The binder covers a patch of a bacterial BolA family transcriptional regulator where helical segments run into loops. The surface offers small nonpolar side chains, exposed backbone groups and a few charged residues. The binder is a nanobody, numbered sequentially along its chain rather than by an antibody scheme.

Target sequence: MSVTDTLTQKLREAFTPESLDVIDESNLHEGHAGHSGRSETHFRVHIVSPAFAGKSRIERHRMVNDLLAAELKGGVHALAIKAKAPGEA

Starting nanobody: EVQLVESGGGLVQPGGSLTLSCAASGFTFSTSHMAWYRQAPGKKRELVAFIAYTGMISYMDSVKGRFTISRDNAKNSVYLQMNSLRAEDTAVYYCAAWDIRKYGFSWGQGTLVTVSS

The predicted pose of the binder on its target:
């Protein structure tokens, strides 16, 4: 199972998203210091979830990072997170 | 088969209170995320409150401080205490359970709440 699939499954199970995009952006970082040329190292996550309603931006990011801690300790070097509650612009 | 049966809806005056209940069956309730959504005539269904199986709670801003979601795993039930009701709270309220097998919520048939103004 790919890292993209693993992140997607974890986010769906934990946060019941109304919409979810998990985007591998590793090719945008080739040649960057610390980048090995491997795929699936840099991700953008756009998520709309009822779990985020009434939560601050900082809390939402903590919730996502805590969920994905194992992947961040492994091969995922960076997450760019956009986390919204249903009905937010 | 997932079954969700809402009850407790009715007619109430502005400023009044109601308690909605949802009895759940056909799945492992204690490991399921639960929510209340509502739909007013001519509007999209909107989230009201969410409660994770861990007990983490979220509310839409317009009901924060007025509504309280809770769950009782021993009774396979989720509740919505609605206080300080307003005309804009008039809607059909739906209990929802996260169904991992379809990556989506399963829905009850709803219970009507009418707040007269």

At the start, the nanobody's CDR2 loop and nearby framework lie along the target from Pro50 to Lys55, while CDR1 and CDR3 meet the stretch around Glu13 and Thr16. Every structure and binding outcome described here is computed, not measured. Each mutant is made from, and compared with, the best design so far, called the parent.

## Mutant 1

The Phe50→Glu/Ser58→Met/Trp98→Pro mutant is predicted to perform worse than the parent. In the parent, Phe50 rests on target Thr16, Pro50 and Ala51, Ser58 hydrogen-bonds to the Ala51 backbone, and Trp98 covers Thr16 and Pro17. The mutant cannot be placed reliably on the target, and no single edit can be blamed.

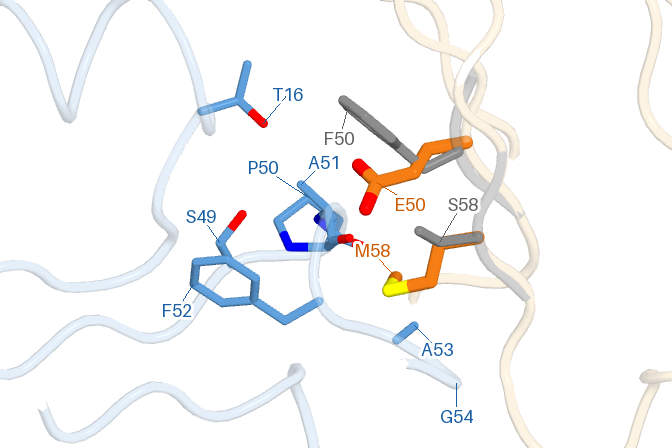
Phe50→Glu/Ser58→Met laid onto the parent's pose near target Thr16, Pro50 and Ala51, with old side chains gray, new ones orange and target residues blue. Each close-up shows one of several predicted models, with close polar atoms joined by dashes; the text goes by what most predictions agree on, which may be fewer bonds.

## Mutant 2

The short version for Phe105→Lys: much better predicted binding. The phenylalanine lies against target Pro50, whereas the lysine forms a salt bridge with Glu18. Binder Tyr59 also gains a backbone hydrogen bond to Gly54, and Trp98 now reaches Pro50, so the benefit may come from the charge pair, the adjusted fit or both. This mutant becomes the parent.

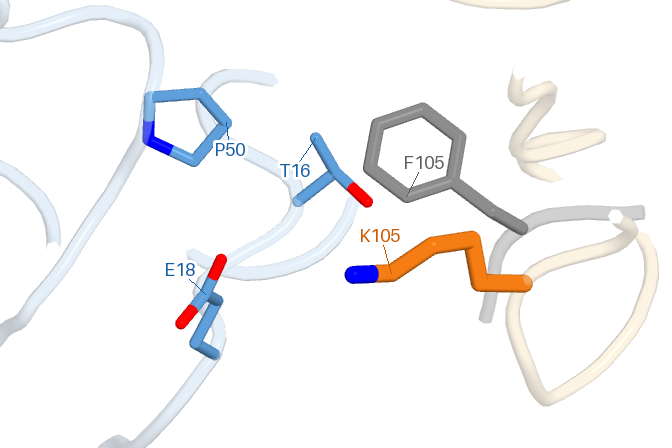
Phe105→Lys beside target Thr16, Glu18 and Pro50.

## Mutant 3

Phe50→Val/Tyr53→Arg/Ile57→Asp is expected to make a far worse binder. No dependable pose emerges. In the parent, Tyr53 has no steady contact and Ile57 bonds to target Lys55 through its backbone. Losing the Phe50 ring is a plausible cost, though the two new charges may also contribute.

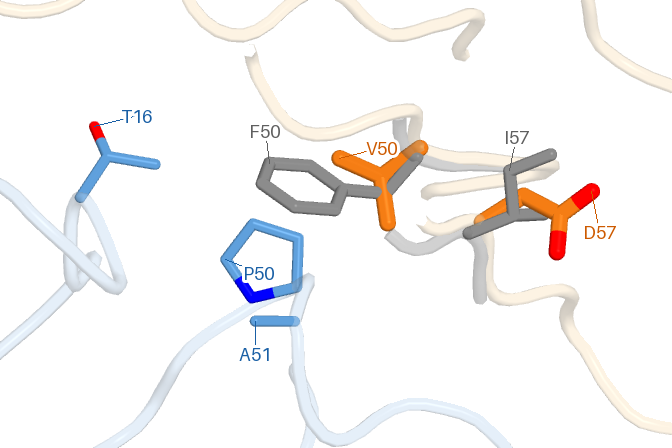
Phe50→Val/Ile57→Asp overlaid on the parent's pose, with target Thr16, Pro50 and Ala51.

## Mutant 4

The Met56→Tyr mutant performs far worse than the parent in the predictions. The flexible methionine lies against target Ala51, while the mutant finds no convincing position. A rigid, bulky ring may be unable to fit the same space.

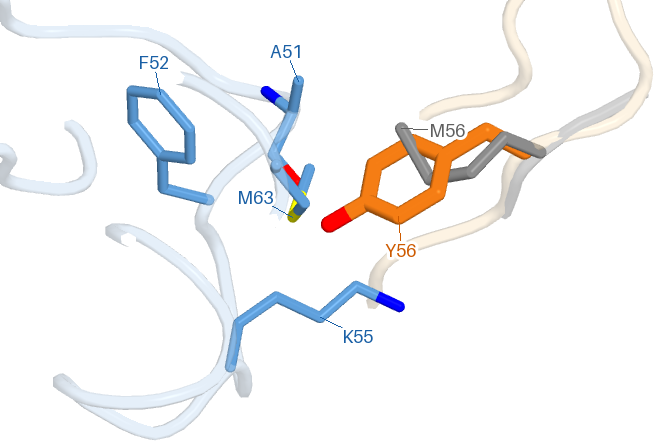
Met56→Tyr overlaid on the parent's pose, with target Ala51, Phe52, Lys55 and Met63.

## Mutant 5

For Phe50→Leu/Tyr59→Thr, the forecast is much poorer binding. The edits remove two CDR2 rings, one covering target Thr16, Pro50 and Ala51, the other on a residue whose backbone bonds to Gly54. The resulting pose is uncertain, and the two effects cannot be separated.

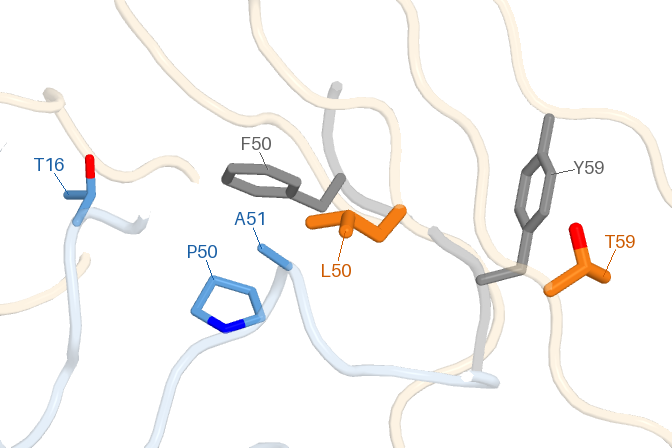
Phe50→Leu/Tyr59→Thr with target Thr16, Pro50 and Ala51.

## Mutant 6

His33→Leu makes for a far worse binder, as modelled. The CDR1 histidine hydrogen-bonds to the backbone of target Glu13 and leans on Thr16. A leucine side chain cannot form that bond, which may explain why the mutant has no well-defined pose.

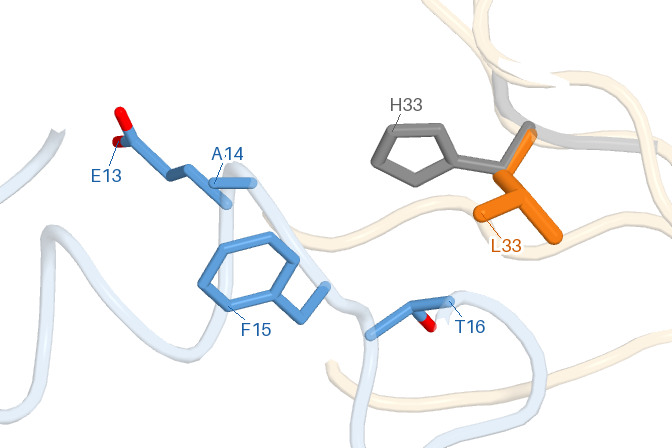
His33→Leu overlaid on the parent's pose, with target Glu13 through Thr16.

## Mutant 7

The Ser58→Ile mutant is predicted to fall far below the parent. The serine sits against target Ala51 and Ala53 and bonds to the Ala51 backbone. Isoleucine lacks the hydroxyl and probably crowds this close approach, and no reliable complex results.

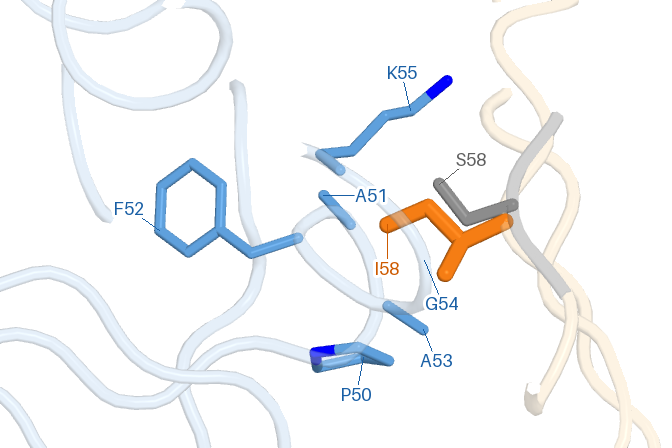
Ser58→Ile overlaid on the parent's pose, with target Pro50 through Lys55.

## Mutant 8

In short, Ser58→Asn gives much worse predicted binding. Asparagine could in principle hydrogen-bond to the target backbone as serine does, yet the mutant's placement is unresolved. Polarity alone seems insufficient, and size or geometry probably matters too.

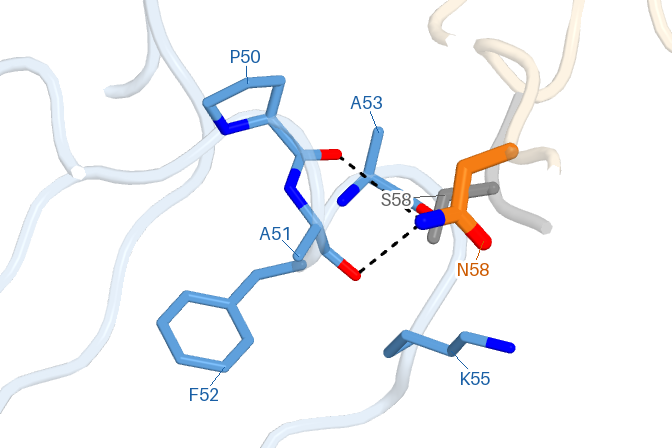
Ser58→Asn with target Pro50, Ala51 and Ala53.

## Mutant 9

Ser58→Asp/Trp98→Phe is computed to make a far worse binder, with no trustworthy pose. Aspartate would put a negative charge near the target carbonyls around Ala51. The parent's Trp98 touches Pro50 and hydrogen-bonds to Thr16, a bond that a phenyl ring cannot make. Either edit could be responsible.

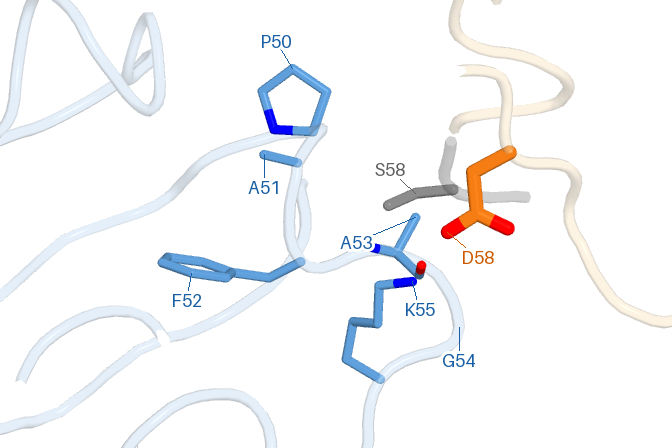
Ser58→Asp with target Pro50 through Lys55.

## Mutant 10

The His33→Asn/Tyr103→Arg mutant is predicted to outperform the parent. Asn33 keeps the histidine's bond to the target Glu13 backbone and its contact with Thr16, while position 103 has no steady partner before or after. Binder Ser58 gains a bond to the Pro50 backbone, but the contacts do not reveal which edit helps. Both are carried forward.

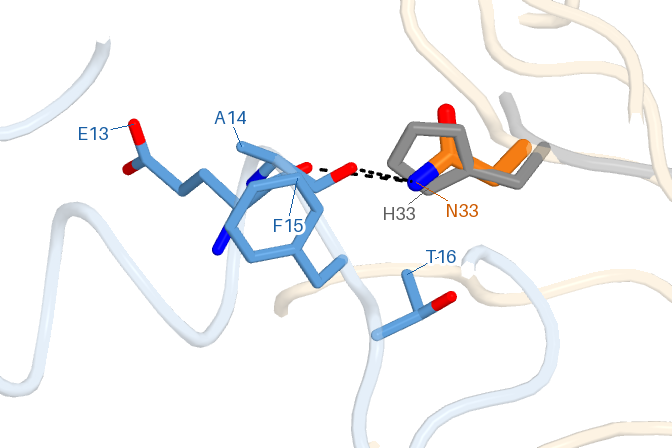
His33→Asn with target Glu13 through Thr16.

## Mutant 11

The outlook for Ser58→Glu is much weaker predicted binding. The serine bonds to the target Pro50 backbone and touches Ala53, whereas the mutant cannot be positioned with confidence. Glutamate is probably too long, and its charge ill suited to backbone carbonyls.

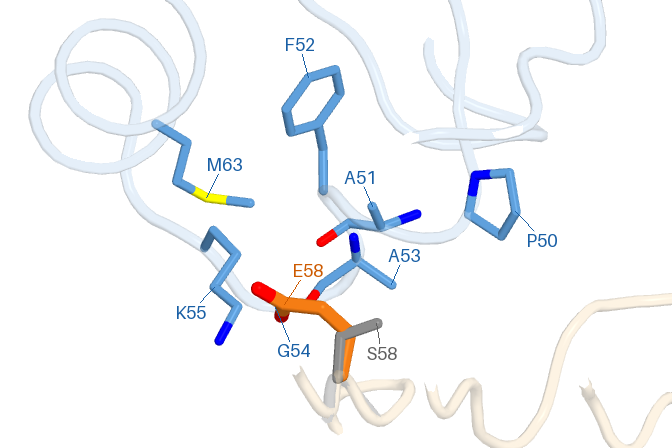
Ser58→Glu overlaid on the parent's pose, with target Pro50 through Lys55 and Met63.

## Mutant 12

Tyr59→Phe makes for an essentially unchanged binder in the predictions. The tyrosine only grazes target Ala53 and Gly54 in this parent, and the phenylalanine bonds to Gly54 backbone to backbone. The hydroxyl appears dispensable, and the parent is kept.

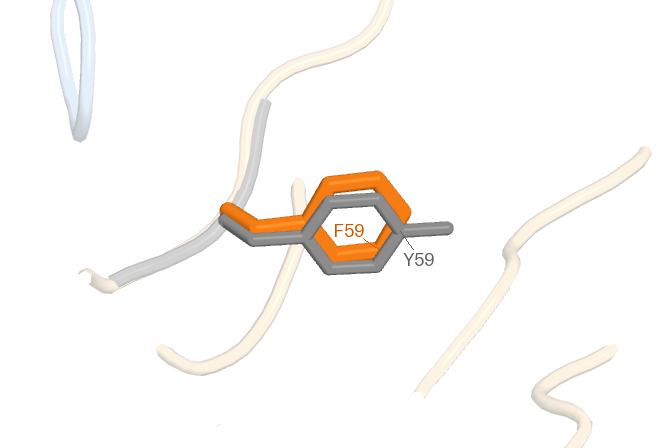
Tyr59→Phe, with no target residue close enough to be drawn.

## Mutant 13

The Ile100→Arg mutant is expected to perform better than the parent. Isoleucine merely rests against target Glu13, while arginine forms a salt bridge with it, and a polar residue plausibly suits this acidic neighbour better. Elsewhere, binder Met60 gains contact with Ala53 and Lys105 loses its bridge to Glu18. This mutant becomes the parent.

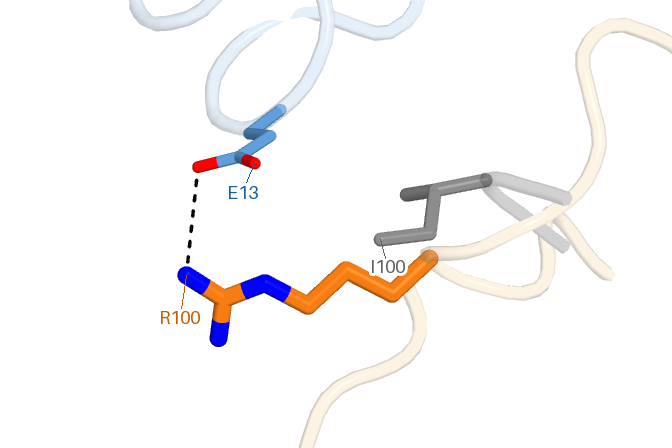
Ile100→Arg beside target Glu13.

## Mutant 14

The short version for Trp98→Asn/Asp99→Asn/Lys105→Trp: better predicted binding. Position 98 keeps target Thr16 but gives up Pro50, Trp105 reaches Thr16 where the lysine had no steady partner, and position 99 remains out of steady contact. Binder Arg100 adds packing against Glu13, while Asn33 loses its packing on Thr16 and its bond to Ala14, and Ser58 its bond to Ala51. These mixed changes do not clearly explain the gain. All three edits are carried forward.

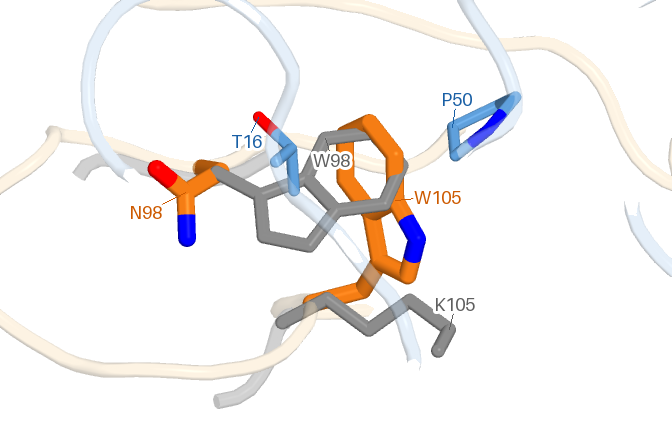
Trp98→Asn/Lys105→Trp with target Thr16 and Pro50.

## Mutant 15

Phe50→Trp/Tyr53→Val/Arg100→Lys is predicted to make a far worse binder. Trp50 keeps target Pro50 and Ala51, adding contact with Phe15 and a bond to Thr16. However, Lys100 does not hold the Glu13 salt bridge, and Val53 loses a glancing contact there. Binder Met56 shifts from Ala51 to Phe15, Met60 leaves Ala53, and Trp105 leaves Thr16 as Asn33 regains it. The larger ring may unsettle its neighbours, though its effect is not isolated.

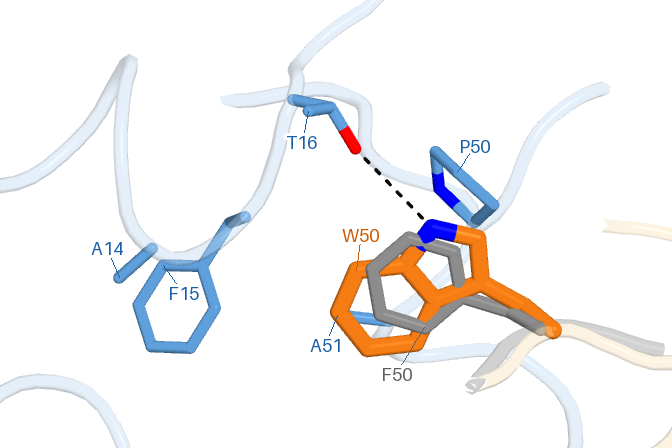
Phe50→Trp with target Phe15, Thr16, Pro50 and Ala51.

## Mutant 16

The Ser58→Asn/Asn98→Ala mutant is computed to perform far worse than the parent. Ser58 bonds to the target Pro50 backbone and Asn98 touches Thr16, but the mutant yields no credible pose. Since Ser58→Asn alone is very costly in an earlier parent, it may suffice to explain the loss.

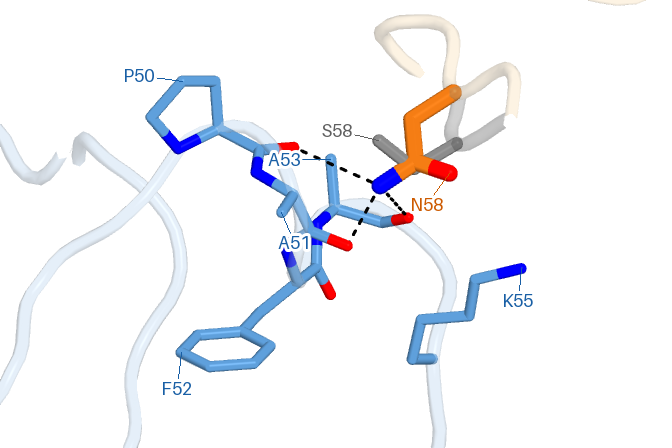
Ser58→Asn with target Pro50 through Ala53 and Lys55.

## Mutant 17

For Arg100→Thr, the prediction is little or no change. Threonine gives up the salt bridge and packing with target Glu13 and makes no steady contact. The earlier gain at this position may therefore owe more to replacing isoleucine with a polar residue than to the charge pair. The parent is kept.

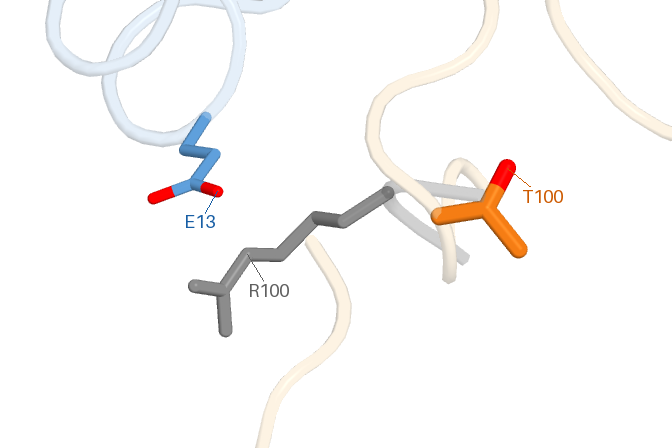
Arg100→Thr beside target Glu13.

## What the surface asks of a binder

The best design is mutant 14, predicted to bind far better than the start. Relative to the start, it carries His33→Asn/Trp98→Asn/Asp99→Asn/Ile100→Arg/Tyr103→Arg/Phe105→Trp, and its interface is modelled with confidence.

Final nanobody: EVQLVESGGGLVQPGGSLTLSCAASGFTFSTSNMAWYRQAPGKKRELVAFIAYTGMISYMDSVKGRFTISRDNAKNSVYLQMNSLRAEDTAVYYCAANNRRKRGWSWGQGTLVTVSS

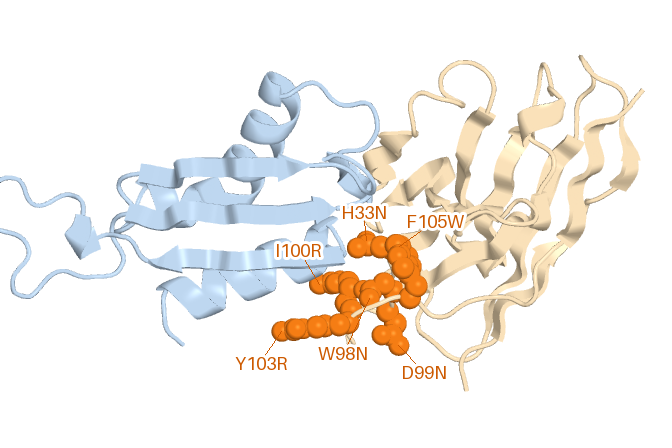
The final complex, with the target pale blue, the binder pale orange and side chains that differ from the start as orange spheres.

The predictions favor a close fit along target Pro50 to Lys55. Binder Phe50 and Met56 supply a phenyl ring and a flexible nonpolar chain, flanked by framework Leu47 and Met60. Ser58 offers a small hydroxyl to the target backbone, while Lys64 and the backbones of Ile57 and Tyr59 add hydrogen bonds.

Around target Glu13 and Thr16, they favor a hydrogen-bonding side chain at binder position 33, such as asparagine or histidine. CDR3 allows more variety: arginine or threonine serves at position 100, and Asn98 with Trp105 covers Thr16. Neither salt bridge, to Glu13 or to Glu18, appears essential.

The predictions argue against larger or charged residues at binder position 58, leucine at 33 and tyrosine at 56. Every replacement of Phe50 also fares worse, although always alongside other edits, so that ring is best retained.